Scientist: The target is a bacterial protein with a flavin reductase-like domain, and the binder is an antibody Fv.

Target sequence: MDVHEDDSPTLREVMSSYPTGVTIVAGCDEDGQPYGLTVNSFTSVSLEPPLVLVCIGHTSTSHDRLVAASHFAVNVLSSGQSDLAMRFASEPSEGRFDDVSWRASEYGVPILEETTAWLECRMHAVLDGGDHSIVVGHVLRASAGDRPALLFHRGRLSPTAP

Starting binder: VH: QVQLVQSGAEVKKPGSSVKVSCKASGGKSNVNQVSWVRQAPGQGLEYLGYILLAVGITNYNEKFKGRVTITADKSTSTAYMELSSLRSEDTAVYYCARRDEPTSDTGPETLVWGQGTMVTVSS VL: DVVMTQSPLSLPVTLGQPASISCRSSQSVKNYFGVSQLNWFQQRPGQSPRRLIYKAMFRDSGVPDRFSGSGSGTDFTLKISRVEAEDVGVYYCMQTVTRSYTFGQGTKLEIK

This is the structural model for those sequences.
Amino acid sequence: MDVHEDDSPTLREVMSSYPTGVTIVAGCDEDGQPYGLTVNSFTSVSLEPPLVLVCIGHTSTSHDRLVAASHFAVNVLSSGQSDLAMRFASEPSEGRFDDVSWRASEYGVPILEETTAWLECRMHAVLDGGDHSIVVGHVLRASAGDRPALLFHRGRLSPTAP
Amino acid sequence: QVQLVQSGAEVKKPGSSVKVSCKASGGKSNVNQVSWVRQAPGQGLEYLGYILLAVGITNYNEKFKGRVTITADKSTSTAYMELSSLRSEDTAVYYCARRDEPTSDTGPETLVWGQGTMVTVSS
Amino acid sequence: DVVMTQSPLSLPVTLGQPASISCRSSQSVKNYFGVSQLNWFQQRPGQSPRRLIYKAMFRDSGVPDRFSGSGSGTDFTLKISRVEAEDVGVYYCMQTVTRSYTFGQGTKLEIK
């Protein structure tokens, strides 16, 4: 006897089927201390002016500092950086930058080493995204390398093929 | 060591409005979100909403049907909660709470609370 | 709305003994990354609430290590390894996975 449960997928389940890259969005506070978090809700917005966006949950540990920042970085992770992706997605948030290779950009935001790409952004706008803030950055500088990207698909981190 | 100081107790008539303030002092208070929670006498906690202080974006508990308005004044590090069309069921202690986010070298996140504001609605 | 159900609602405990409080949600409180958006609060008599645990298992700054949280998805537990006199009060769980945050009914902890 089959008893059917409601098997309509949740929005979370449906969206997990959309493969994404993985980023670490990072900044520095007034005292020069770095902060950052793992974000896969990254997309291009415009080429002229050069805009990108990320969506940051209101309950995320670094949310308040990020939305108040003047500048931030988007570090697009390479296939070898799955441990960083997990670290910056996990609690506790203190110590996230311990033993991480990074340098400060021209505007003082963290650029991580060994990424597949990075962008340095000036804060352009923060828009209401329900339980998230839509953070729009004006791209000041960007770089892309040759490293394969890290993928997030159906809850799993995996490398792209070399 | 952020401290939150709320405005004093109020007695209101049904149908009127009340506006409770929550002022932050110490720390870097003008960037963190502020939440509002209430507690009727002898009852549990009930969530009202929050404001993202840095940008003024708000979220409200649907239960209050637009009766609650949360605002902020960044220059004074003060958040406000206004509840309109008061009923006797709105008699409660109203609390503000604020997230105090750590830096990369500090301890875990903490949540700082105001002392509470008693609002009594009686005819 | 997500309904949060605590048990027991009243918890008499002998000083120095462990205590355990259960919280169940009517639906998963996991966010997109699988992190349970569940908090535990303590309210001592006559005081403002105090958060003890966030994201199911992480202690707020200054919370003694005798408090621990566990669980995932829909079933959660707050444990006190050795109850002290100062632990008297009401304990609440709260979910923040939806915009309308909701609390459990509270568990009153008393020393017998």

Where do they meet?

Colleague: The site centres on target His58 through Ala68, flanked by patches around Glu91, Asp128 and Phe152. I mark binder residues HC or LC for heavy or light chain, numbered sequentially along each rather than by an antibody scheme. Both structures and binding outcomes are predictions, with no measurements behind them.

Scientist: What does HC Lys28Arg do to the interaction with the target?

Colleague: Nothing notable; the predicted interaction holds. Either side chain at this CDR-H1 position forms a salt bridge with target Asp31, so the positive charges appear interchangeable. The starting design remains the incumbent, our best so far.

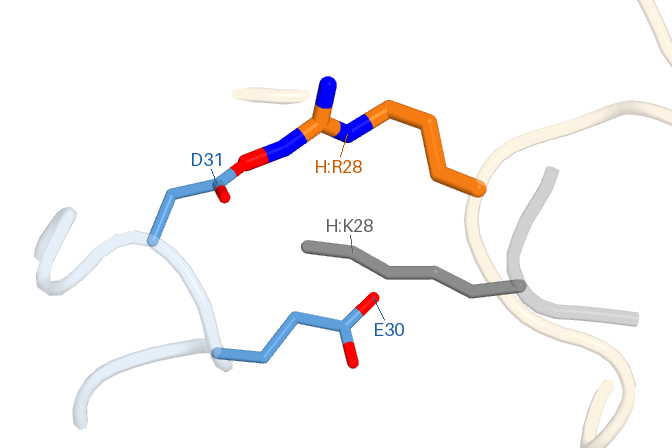
HC Lys28Arg near target Glu30 and Asp31, with the old side chain gray, the new one orange and target residues blue. Here and below, any dashes link polar atoms that lie close in one sampled model; the text counts only contacts that most of the models share.

Scientist: What does HC Gly107Pro do to affinity?

Colleague: Predicted affinity holds steady, and the incumbent stays. Proline restricts the backbone far more than glycine, but both only graze target Glu94 from CDR-H3. Contacts shift elsewhere without apparent net benefit.

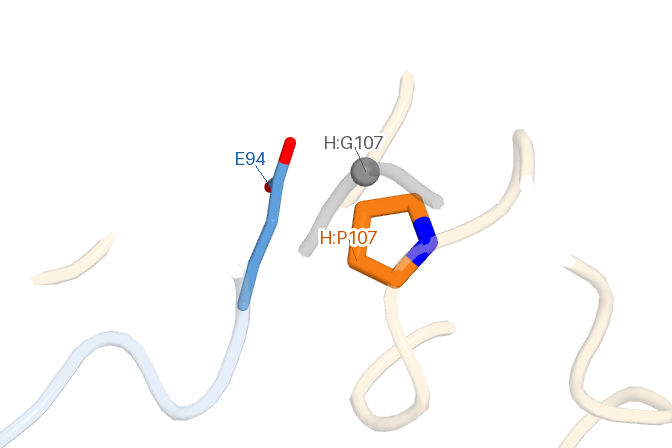
HC Gly107Pro beside target Glu94.

Scientist: Gain, loss or no change from HC Ser104Val?

Colleague: No change in predicted binding, so serine stays. This CDR-H3 residue hydrogen-bonds to the backbone of target Pro34 and Gly95. Valine instead rests against target Gln33, which may offset losing those bonds.

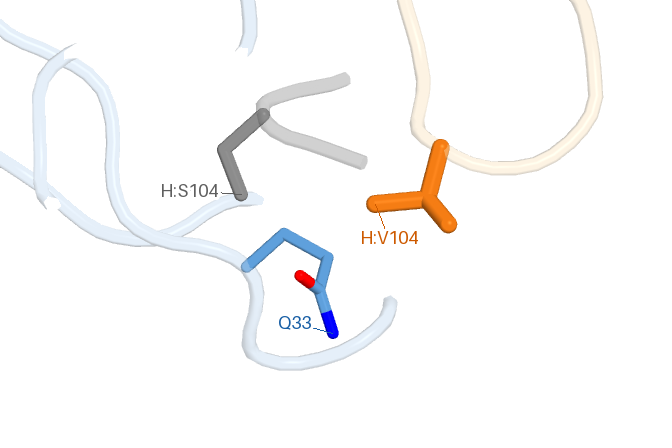
HC Ser104Val near target Gln33, with the old binder laid onto the new pose.

Scientist: Would you expect HC Asp105Thr to destabilise the complex?

Colleague: No, the complex is predicted to be stabilised, and this mutant becomes the incumbent. The CDR-H3 aspartate sits near target Asp98, negative beside negative. Neutral threonine removes that pairing, and both hydrogen-bonds to and packs against target Gln33. Next door, HC Ser104 gains contact with target Phe97, although HC Glu101 loses its salt bridge to target Arg65. Less repulsion and a better-seated loop plausibly explain the gain.

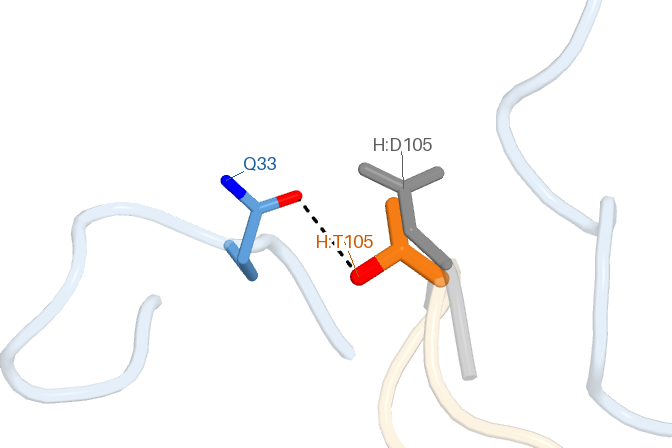
HC Asp105Thr beside target Gln33.

Scientist: Tell me what LC Tyr32Glu does to the interaction.

Colleague: It tightens the modelled interaction and joins HC Thr105 in the new incumbent. The CDR-L1 tyrosine lies against target Arg12, whereas glutamate only brushes target Arg12, Asn40 and Phe152. A negative charge near arginine might help, but no salt bridge appears, so the contacts leave this gain unexplained.

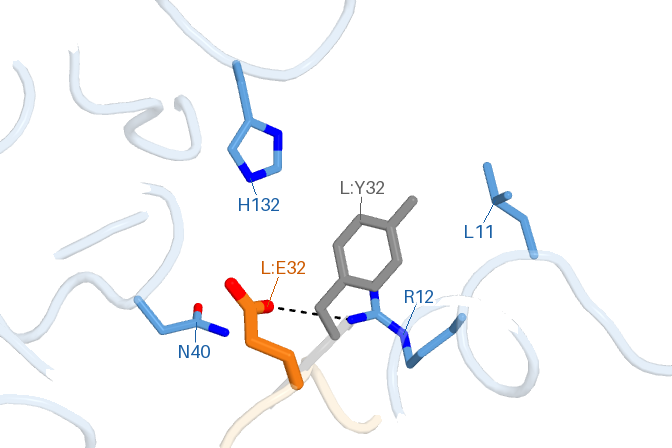
LC Tyr32Glu with target Leu11, Arg12, Asn40 and His132.

Scientist: How does LC Arg99Tyr affect affinity?

Colleague: Computed affinity is about the same, so the change is not kept. Both residues lean on target Asp131 from CDR-L3. Arginine makes no salt bridge there, which may be why its charge is dispensable.

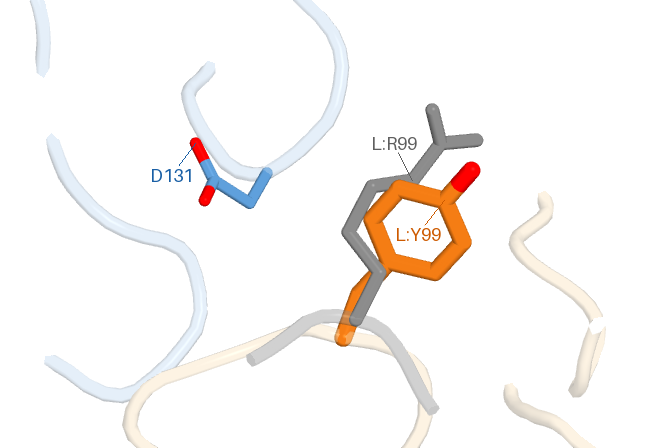
LC Arg99Tyr beside target Asp131.

Scientist: Is HC Ile57Lys a gain, a loss or neither?

Colleague: A large predicted loss, and the incumbent stands. Isoleucine in CDR-H2 packs against target Asp128, while lysine finds no lasting contact. A nearby acid does not guarantee a salt bridge, and the compact, branched side chain probably fits this surface better than a long, flexible one.

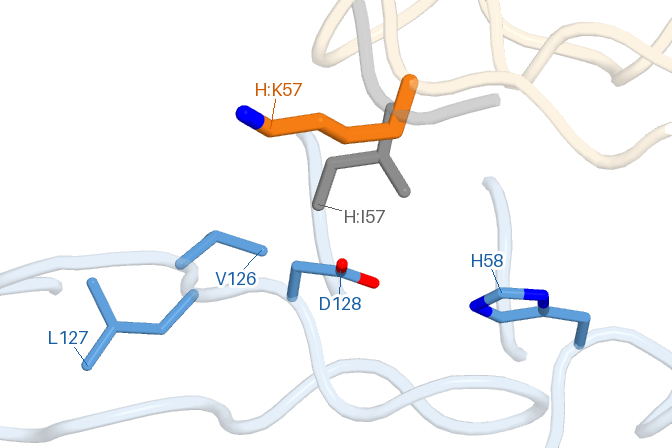
HC Ile57Lys with target His58, Val126, Leu127 and Asp128.

Scientist: Would you expect LC Lys55Val to make the complex less stable?

Colleague: Yes, the prediction is far less stable, so lysine stays. From CDR-L2 it hydrogen-bonds to target Thr61, despite lying near the like charge of target Arg96. Short, nonpolar valine cannot make that bond and has no steady partner. Lysine's reach and polar tip seem to outweigh any repulsion.

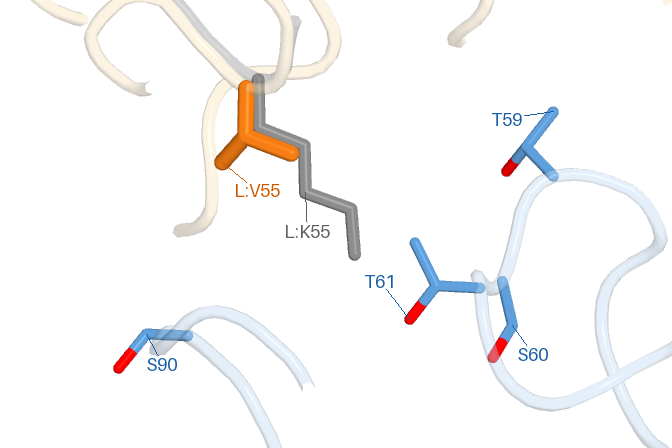
LC Lys55Val with target Thr59, Ser60, Thr61 and Ser90.

Scientist: What happens to the interaction with HC Arg99Ser?

Colleague: It is predicted to loosen, and the mutant is dropped. This CDR-H3 arginine hydrogen-bonds to the backbone of target His58 and Thr59 and forms a salt bridge with target Asp64. Serine keeps none of that, presumably being too short, as well as uncharged.

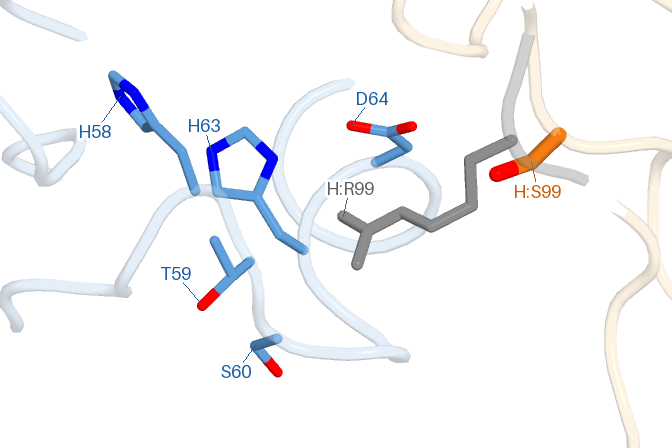
HC Arg99Ser with target His58, Thr59, Ser60, His63 and Asp64.

Scientist: What does HC Leu52Ser do to affinity?

Colleague: It lowers predicted affinity sharply, so leucine stays. From CDR-H2, leucine nestles against target His58 and His63, while serine merely skims target Asp64. HC Arg99 also loses its bond to the backbone of target His58. The histidine rings likely need a substantial hydrophobic partner.

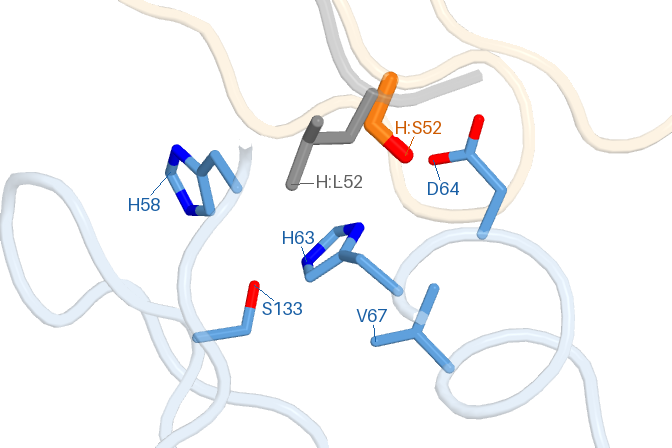
HC Leu52Ser with target His58, His63, Asp64, Val67 and Ser133.

Scientist: Gain, loss or no change from LC Phe33Pro?

Colleague: A loss in predicted binding; the incumbent holds. The CDR-L1 phenylalanine covers target Thr38, Asn40, Ala89 and Phe152. Proline leaves that patch and makes only glancing contact with target Arg12. Losing the broad ring is the likely cost, though proline may also reshape the loop.

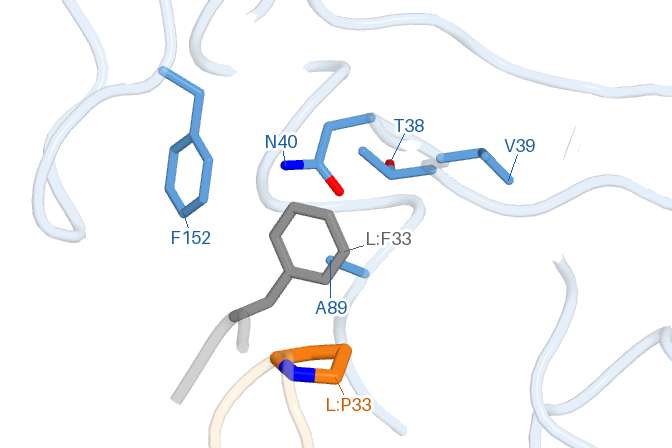
LC Phe33Pro with target Thr38, Val39, Asn40, Ala89 and Phe152.

Scientist: Would HC Ser104Leu destabilise the complex?

Colleague: Yes, that is the prediction, so it is set aside. In the incumbent, serine bonds to the backbone of target Pro34 and Gly95 and packs against target Pro34 and Phe97. Leucine touches only target Gln33. Valine does likewise without penalty, but alongside HC Asp105; with HC Thr105, serine is better seated and may have more to lose.

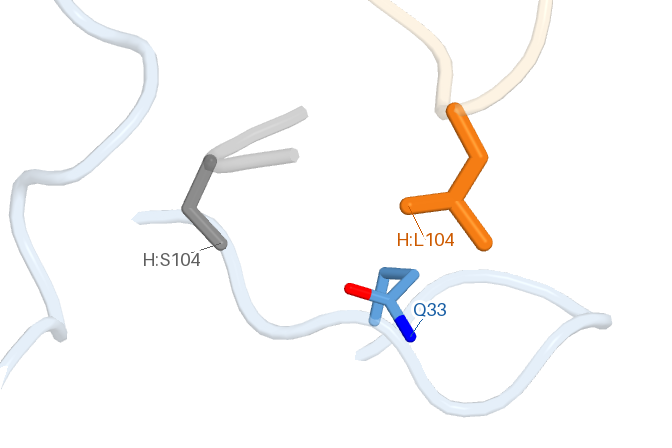
HC Ser104Leu near target Gln33, with the old binder laid onto the new pose.

Scientist: Say what HC Ser104Arg does to the interaction.

Colleague: Nothing notable; the modelled interaction holds, as does the incumbent. Arginine also gives up serine's contacts, but forms a salt bridge with target Asp98. That may repay the loss, and suggests that bulk alone is not leucine's problem.

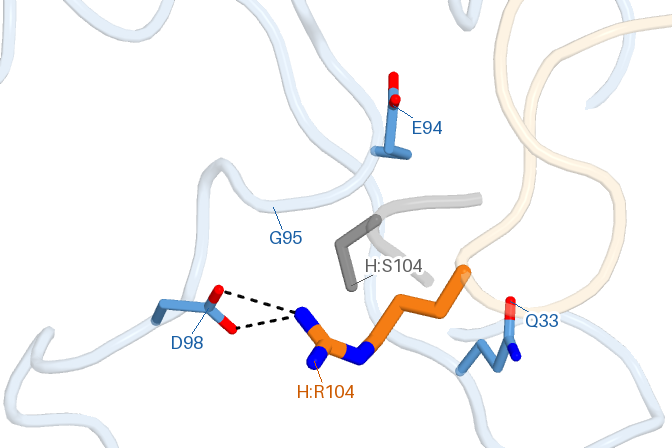
HC Ser104Arg with target Gln33, Glu94, Gly95 and Asp98, the old binder laid onto the new pose.

Scientist: How does affinity respond to HC Asn32Lys?

Colleague: Predicted affinity falls, so asparagine stays. It scarcely meets target Asp64 from CDR-H1, whereas lysine packs against that residue without forming a salt bridge. Meanwhile, HC Arg99 loses its bond to target Thr59, and HC Glu101 its hold on target Ser62. Lysine may disturb this network, though the cause is uncertain.

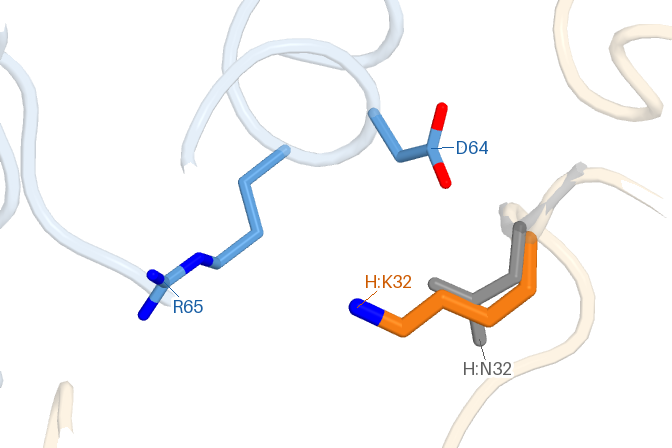
HC Asn32Lys beside target Asp64 and Arg65.

Scientist: Which design comes out best overall?

Colleague: The one carrying HC Asp105Thr and LC Tyr32Glu. It is predicted to bind far better than the start, with a confidently modelled interface.

Final binder: VH: QVQLVQSGAEVKKPGSSVKVSCKASGGKSNVNQVSWVRQAPGQGLEYLGYILLAVGITNYNEKFKGRVTITADKSTSTAYMELSSLRSEDTAVYYCARRDEPTSTTGPETLVWGQGTMVTVSS VL: DVVMTQSPLSLPVTLGQPASISCRSSQSVKNEFGVSQLNWFQQRPGQSPRRLIYKAMFRDSGVPDRFSGSGSGTDFTLKISRVEAEDVGVYYCMQTVTRSYTFGQGTKLEIK

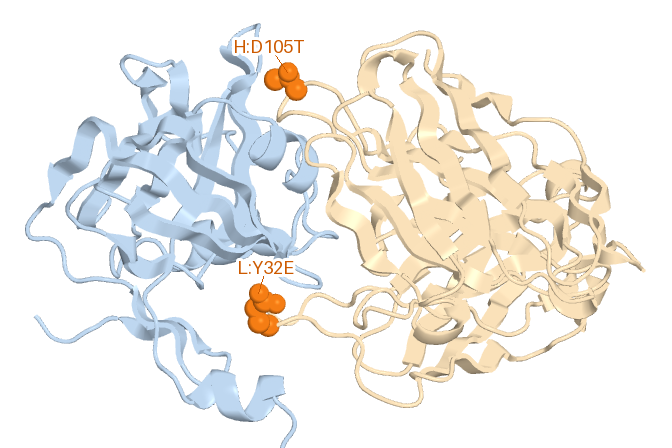
The whole final complex, with the target pale blue, the binder pale orange and side chains that differ from the start as orange spheres.

Scientist: So what does this target want from a binder?

Colleague: The predictions favor hydrophobic packing from HC Leu52 against target His58 and His63 and from HC Ile57 against target Asp128, plus an aromatic ring at LC 33 over the target Phe152 patch. They also favor long, basic hydrogen-bond donors: HC Arg99 for target Asp64 and the nearby backbone, and LC Lys55 for target Thr61. HC Gln33, HC Tyr50 and HC Glu101 bond to the same central stretch, though no mutant tests them.

At the edges, they favor neutral threonine over aspartate at HC 105, and glutamate over tyrosine at LC 32. HC 104 suits serine or arginine, while HC 28, HC 107 and LC 99 tolerate the changes tried. They argue against shrinking the central side chains, lysine at HC 57 or HC 32, leucine at HC 104, proline at LC 33, and an acid beside target Asp98.